The starting design is a nanobody aimed at a DUF3768 domain-containing protein from Alphaproteobacteria. It sits against a largely hydrophobic patch, touching it with all three CDR loops and part of its framework. Every structure and outcome here is a computer prediction, and none has been measured in a lab.

The target, which may be one domain of the full protein: MLTTVPDVDRTRALNDILRRSLSGGLLMLTAGVIALGRERQQTILDAIAVYDDFTPDNDPRGEHDFGALEVAGERVFFKIDYYDRAMTGHSPDPADSSITTRMLTVMLAGEY

The starting nanobody: EVQLVESGGGLVQAGGSLRLSCVASGIGASIYNMAWYRQPPGNERDWVATITVLSTGYADSVKGRFTVSRDNAKNTLYLQMNSLEPEDTATYYCWDFNRQIWGQGTLVTVSS

The two are predicted to dock like this:
Amino acid sequence: MLTTVPDVDRTRALNDILRRSLSGGLLMLTAGVIALGRERQQTILDAIAVYDDFTPDNDPRGEHDFGALEVAGERVFFKIDYYDRAMTGHSPDPADSSITTRMLTVMLAGEY
Amino acid sequence: EVQLVESGGGLVQAGGSLRLSCVASGIGASIYNMAWYRQPPGNERDWVATITVLSTGYADSVKGRFTVSRDNAKNTLYLQMNSLEPEDTATYYCWDFNRQIWGQGTLVTVSS
């Protein structure tokens, strides 16, 4: 395997697992999403789990690390960030789960 | 205005157990995505455990010995630490990802 080319397929697979099952990383809800209450929070998380509107315009690197949707009466964004294990900087290799802390953040559009 | 206060640290013999608490206090102090980190003497802060809305995750070095949990009614995060080893000696911090704040830390010393 060539080590100089990012492994987008593996990064995307790890991101999809986190988005769909909330496994393999951390989940952060912003203050606006928290304020909606648990029922609407769950509705939002369920919608994010099945989200599939990734296009070349909104997902140019093919990583599935960002999306936007209308759900629970809100416009919601989600994003996945890749941190090193100490949470001090970017992961050296997002495709390597052993050295990456993956964080899914869910926010209202007005919070961005 | 929300503050995190850890407690429950102390001196314990190897093989022993401790339960750490992290209380979130202040207006709107509900907790959701929380983590425990630790800083061994003279070393960088390391991830220990995370609890999300739906899941938990652990560093390999503590898996099977430590359990993270949350009591939403008390706005309290817990870390149950069993089978403690001298290498677990560290200051333990809780982290609130939503508010991006740390607690003050609680010292755990494990003697052989």

Numbering runs sequentially along each chain, with no antibody scheme. In the nanobody's CDR1, Tyr32 rests against the target's Ile34 and Asn33 against its Met28. In CDR2, Thr50 and Thr52 lie on the target's strand residues Leu26 and Leu27, respectively. Phe97 in CDR3 meets the target's Met28, Met87 and Met103, and framework Tyr37 also touches Met87.

The first variant, N33V in CDR1, is predicted to bind worse than the starting design. The binder's Asn33 lies against the target's Met28, and a greasy valine might seem a natural partner for methionine, yet the variant has no reliable placement on the target. Asparagine's shape or its polar amide may matter here. The starting design stays.

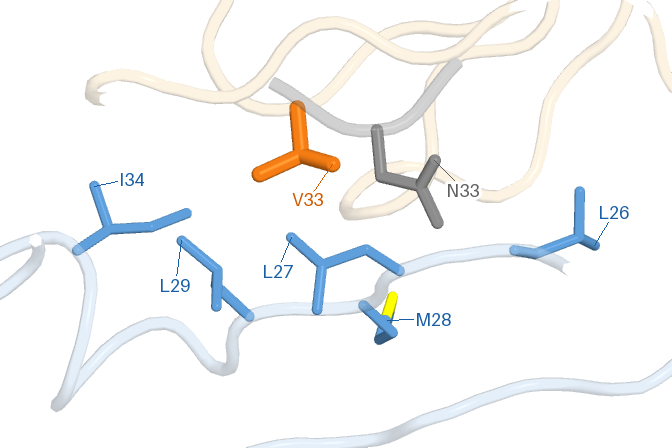
N33V beside the target's Leu26 to Leu29 and Ile34, with the old side chain in gray, the new one in orange and target residues in blue. Dashes in these pictures mark polar contacts in a single prediction; the text goes by what most predictions agree on, which may be fewer bonds.

S55N, in CDR2, is predicted to be helpful. The binder's Ser55 has no consistent contact with the target, whereas asparagine hydrogen bonds to the backbone of the target's Gly25 and Leu27 and nestles against Leu26 and Leu27. Its amide reaches farther than serine's hydroxyl and offers both a donor and an acceptor, which probably suits the exposed backbone where this loop runs into a strand. This becomes the best design so far.

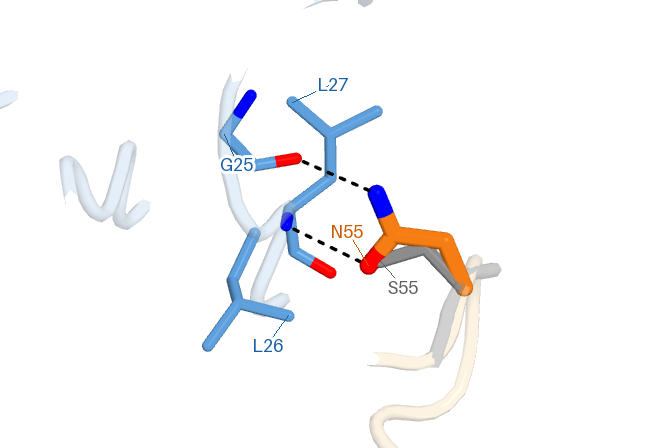
S55N with the target's Gly25, Leu26 and Leu27, the old binder overlaid on the new pose.

Adding F97W in CDR3 gives a variant predicted to bind much better. In the S55N design, the binder's Phe97 touches only the target's Met28, but tryptophan spreads across Met28, Tyr83, Met87 and Met103. Flexible methionines mold well around aromatic rings, and the larger indole likely fills this surface more completely. Elsewhere, the binder's framework Trp47 gains a backbone-to-backbone hydrogen bond with the target's Ala86. The best design so far is now S55N/F97W.

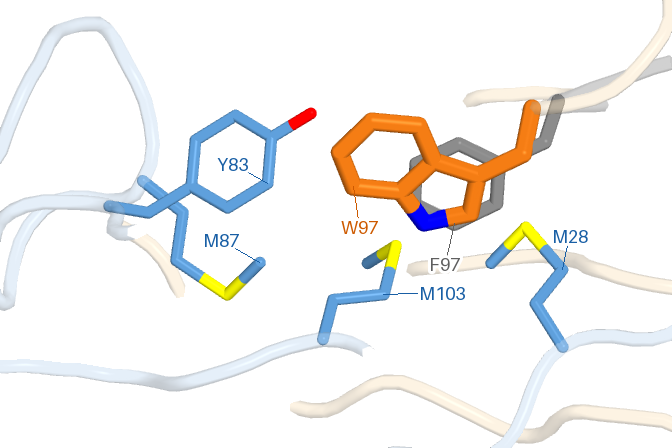
F97W among the target's Met28, Tyr83, Met87 and Met103.

Back in CDR1, N33S is predicted to be very harmful. In the best design so far, the binder's Asn33 both leans on the target's Met28 and hydrogen bonds to the backbone of Leu29. Serine only grazes Met28 and loses that bond, while the binder's Trp97 loses touch with the target's Tyr83. Polarity alone appears insufficient, perhaps because the polar group needs asparagine's reach. Asn33 is retained.

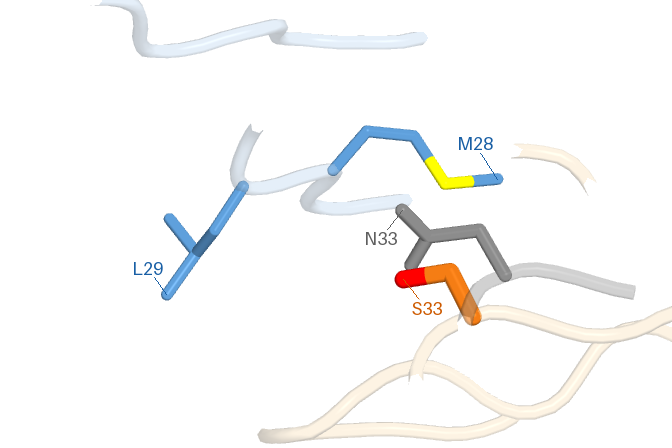
N33S next to the target's Met28 and Leu29.

With L54I in CDR2, predicted binding gets worse. The binder's Leu54 sits against the target's Leu27 and Leu29, and isoleucine touches the same residues. The difference appears next door, where the binder's Asn55 no longer rests against Leu27. Isoleucine branches closer to the backbone, and that altered shape may nudge its neighbor out of position. Leucine stays.

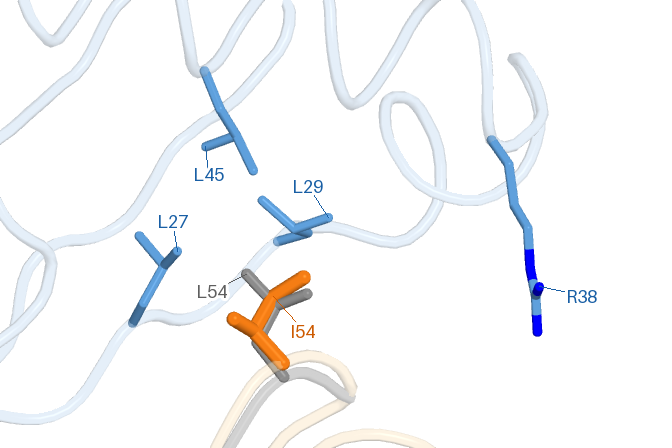
L54I with the target's Leu27, Leu29, Arg38 and Leu45.

The variant N55A is predicted to bind far worse. Alanine's methyl group cannot replace the hydrogen bonds that the binder's Asn55 makes to the backbone of the target's Gly25 and Leu27, and the modelled binder no longer settles into a dependable position. This suggests that the amide anchors CDR2, and the change is dropped.

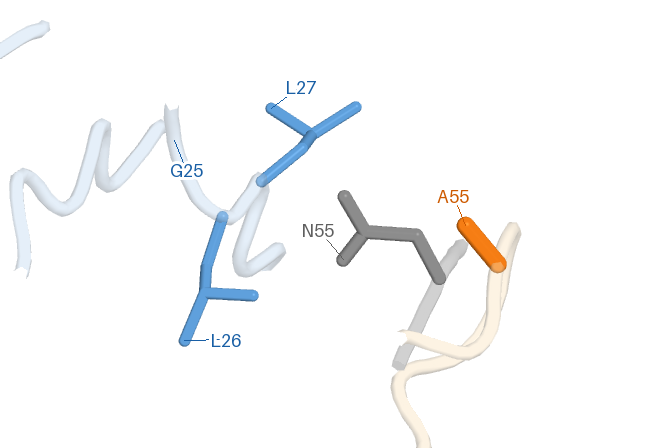
N55A near the target's Gly25, Leu26 and Leu27.

L54M is predicted to be harmful. Methionine keeps leucine's contacts with the target's Leu27 and Leu29, but the binder's Asn55 again loses its snug fit against Leu27. Since methionine is unbranched, branching near the backbone cannot be the whole explanation at this position. Leucine's particular shape seems to support the loop better, so it remains.

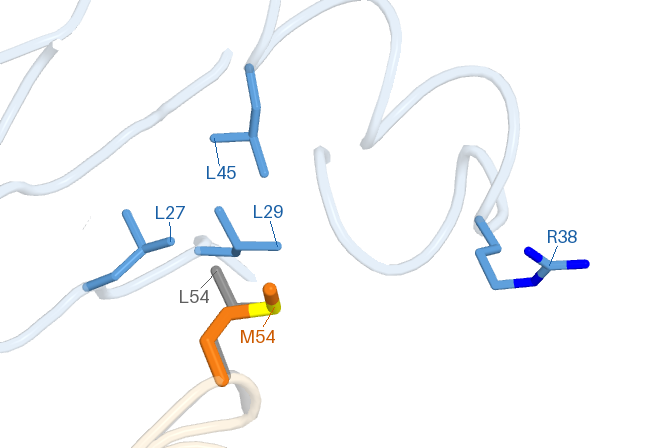
L54M with the target's Leu27, Leu29, Arg38 and Leu45.

In CDR3, N98D is predicted to bind better. The binder's Asn98 just brushes the target's Ala31, and aspartate has no persistent partner on the target at all, so the contacts do not explain the gain. The swap adds a negative charge with little change in shape, and it could act through overall electrostatics or the loop's conformation, though both are guesses. It is carried forward, making S55N/F97W/N98D the best design so far.

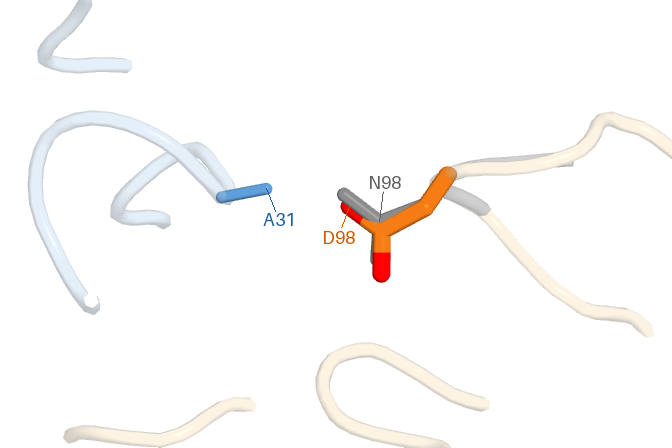
N98D and the target's Ala31.

Next comes L54F, which is predicted to bind much worse. Phenylalanine keeps the contacts with the target's Leu27 and Leu29 and extends to Leu45 on a helix. As with isoleucine and methionine, however, the binder's Asn55 stops resting against Leu27. The bulky ring may unsettle CDR2, and reaching more hydrophobic surface does not appear to make up for that. The binder keeps Leu54.

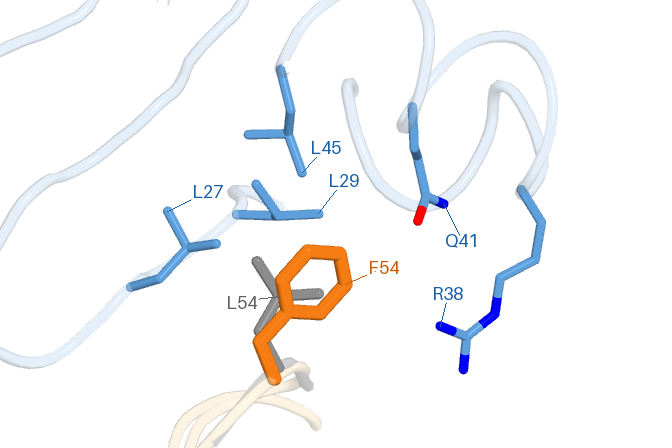
L54F with the target's Leu27, Leu29, Arg38, Gln41 and Leu45.

The prediction for N55P is that it is strongly harmful. The binder's Asn55 bonds to the backbone of the target's Gly25 and Leu27, whereas the proline variant cannot be placed with any certainty. Proline restricts the backbone, which could strain the loop, but alanine's similar result suggests that losing the amide is enough. The change is discarded.

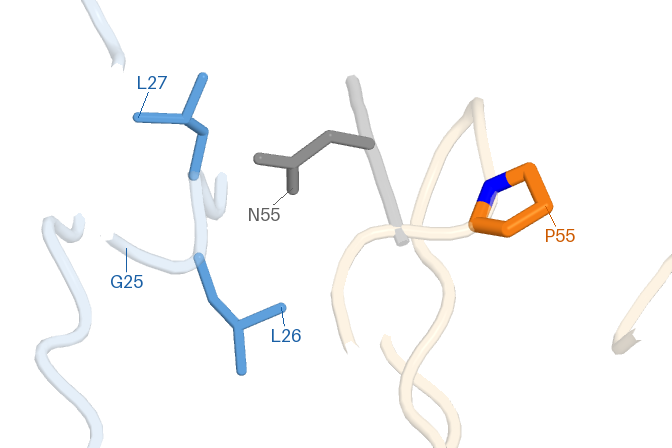
N55P by the target's Gly25, Leu26 and Leu27, the variant overlaid on the earlier design's pose.

G57A, farther along CDR2, is predicted to weaken binding. The binder's Gly57 only skims the target's Leu26, and alanine makes fuller contact with it. Meanwhile, the backbone hydrogen bond between the binder's Trp47 and the target's Ala86 disappears. Even a methyl group may be enough to shift how the nanobody sits, trading a bond elsewhere for a little local contact. Glycine stays.

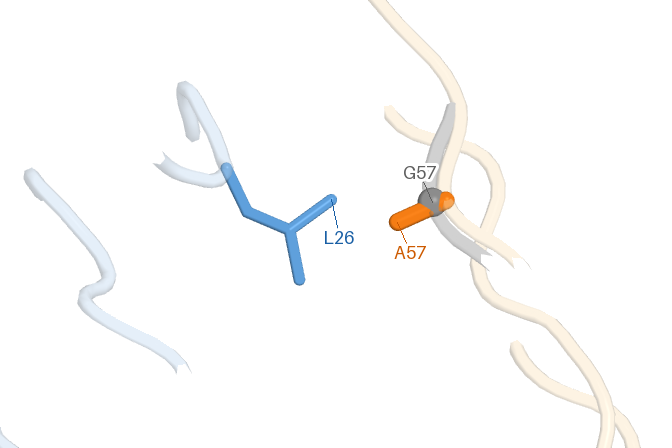
G57A beside the target's Leu26.

Also in CDR2, T50V is predicted to bind worse. The binder's Thr50 touches the target's Leu26 and so does valine, which leaves the result unexplained by the contacts. The side chains are nearly the same shape, with valine carrying a methyl in place of the hydroxyl, so that hydroxyl may have a role within the nanobody or with nearby water. Threonine is kept.

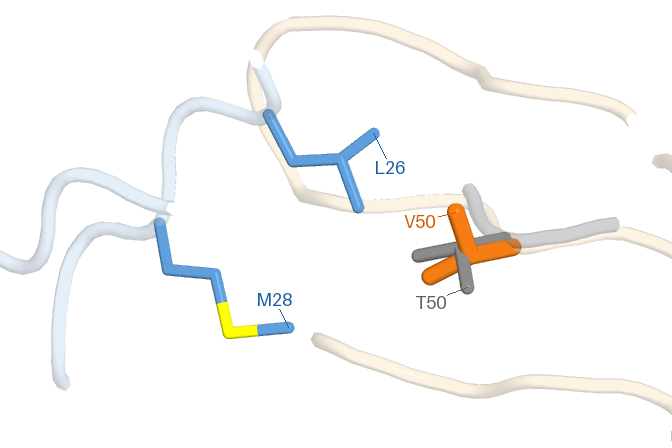
T50V with the target's Leu26 and Met28.

For N33Y, the predicted effect is very harmful. The binder's Asn33 fits against the target's Met28 while bonding to the Leu29 backbone, but with tyrosine no trustworthy arrangement of the complex emerges. The ring is probably too large, with its hydroxyl too far out to stand in for the amide. Taken with valine and serine, this points to a site that needs both the right size and a well-placed polar group. Asn33 stays.

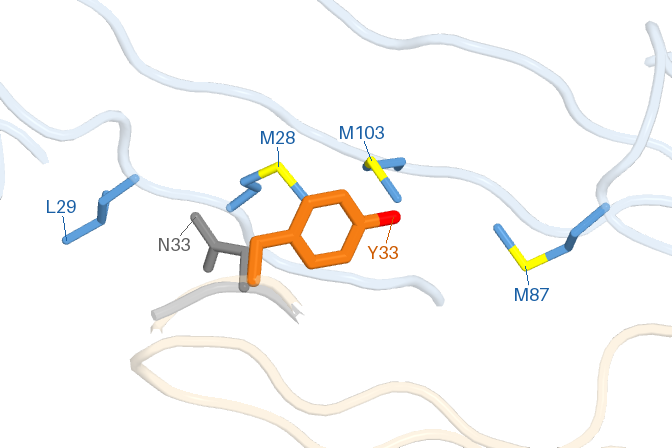
N33Y near the target's Met28, Leu29, Met87 and Met103, the variant overlaid on the earlier design's pose.

W97F restores the original CDR3 residue and is predicted to bind far worse. The binder's Trp97 covers the target's Met28, Tyr83, Met87 and Met103, while phenylalanine holds on to only Met28 and Met103. This mirrors the earlier swap, now with Asp98 alongside, and supports the idea that the patch needs the larger ring. Tryptophan remains.

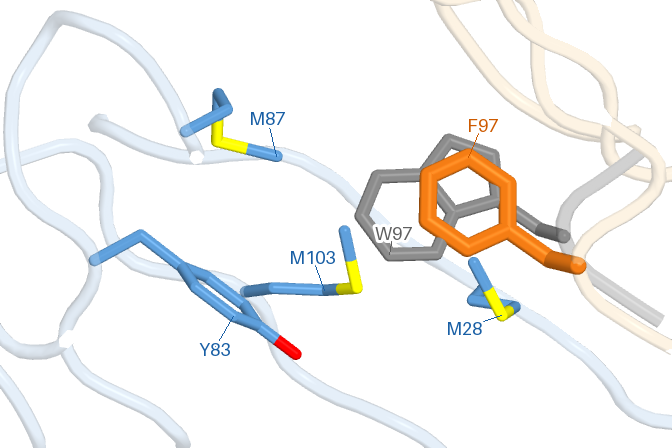
W97F among the target's Met28, Tyr83, Met87 and Met103.

N55F is predicted to be highly harmful. Phenylalanine cannot reproduce asparagine's hydrogen bonds to the backbone of the target's Gly25 and Leu27, and where the variant sits becomes uncertain. The neighboring target leucines make this spot look hydrophobic, but what the binder seems to need here is a grip on the backbone. The change is not kept.

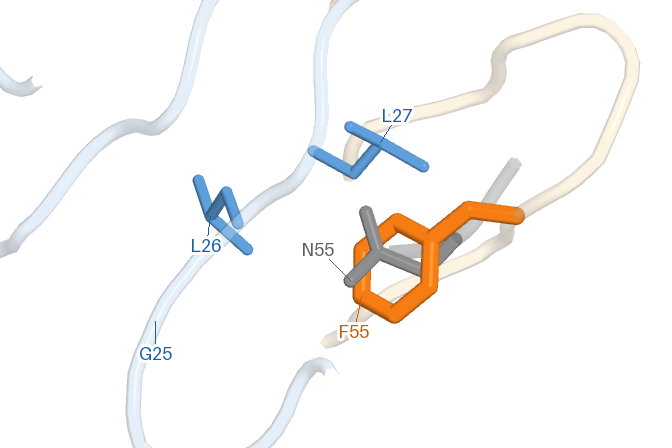
N55F near the target's Gly25, Leu26 and Leu27.

With N55Y, the binder is predicted to bind much worse. Asparagine's bonds to the target's Gly25 and Leu27 again give way to a complex with no well-defined arrangement. Tyrosine can hydrogen bond, but its hydroxyl sits at the far end of a rigid ring and presumably cannot take the place of a compact amide. Asn55 stays.

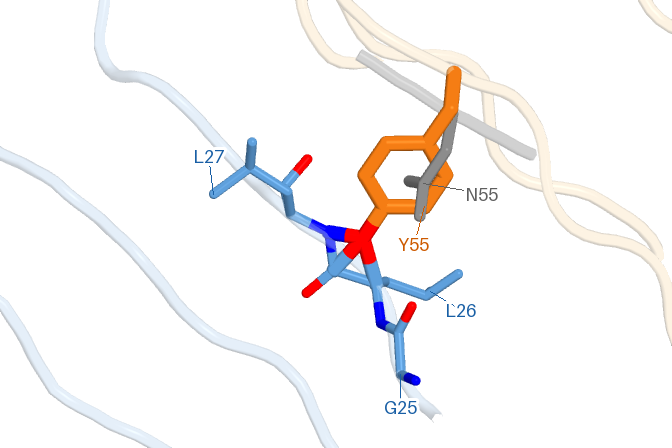
N55Y near the target's Gly25, Leu26 and Leu27.

The best design overall is S55N/F97W/N98D. It is predicted to bind far better than the starting nanobody, and its interface is modelled with confidence.

Its sequence: EVQLVESGGGLVQAGGSLRLSCVASGIGASIYNMAWYRQPPGNERDWVATITVLNTGYADSVKGRFTVSRDNAKNTLYLQMNSLEPEDTATYYCWDWDRQIWGQGTLVTVSS

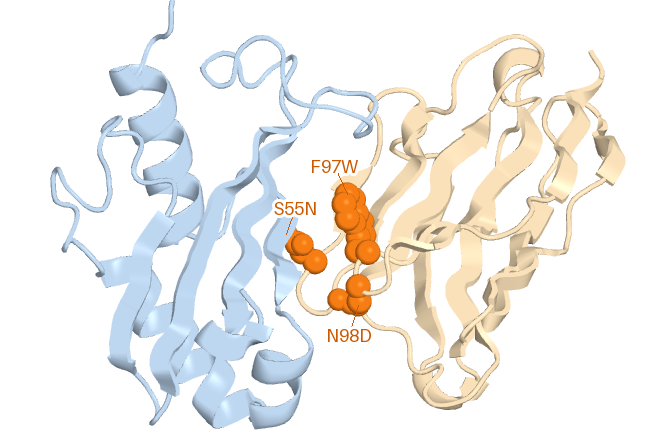
The whole final complex, with the target in pale blue, the binder in pale orange and the side chains changed by S55N/F97W/N98D as orange spheres.

The predictions favor a binder that grips the target's backbone from Gly25 to Leu29 with short polar side chains while covering the hydrophobic residues around it. The binder's Asn55 bonds to the backbone of Gly25 and Leu27, its Thr52 to that of Leu27, and its Asn33 to that of Leu29. Asparagine is preferred over every alternative tried at binder positions 33 and 55. Position 97 favors tryptophan, broad enough to span the target's Met28, Tyr83, Met87 and Met103, and position 54 favors leucine against the target's Leu27 and Leu29. Threonine at 50, glycine at 57 and aspartate at 98 are also preferred, though the reasons at 50 and 98 are unclear.

Other modelled contacts go untested by any change. The binder's Tyr32 and Val53 cover the target's Ile34, with Val53 also touching Leu29. From the framework, Tyr37 and Trp47 lie against the target's Met87 and hydrogen bond to the backbone of Met87 and Ala86, respectively, while Asp60 forms a salt bridge with the target's Arg85.

The predictions argue against replacing either anchoring asparagine with something smaller, greasier or aromatic, against shrinking the ring at 97, and against reshaping or adding bulk to CDR2 at 54 and 57. On this target, extra hydrophobic contact looks worthwhile only when the binder's existing hold on the backbone and its neighboring contacts survive.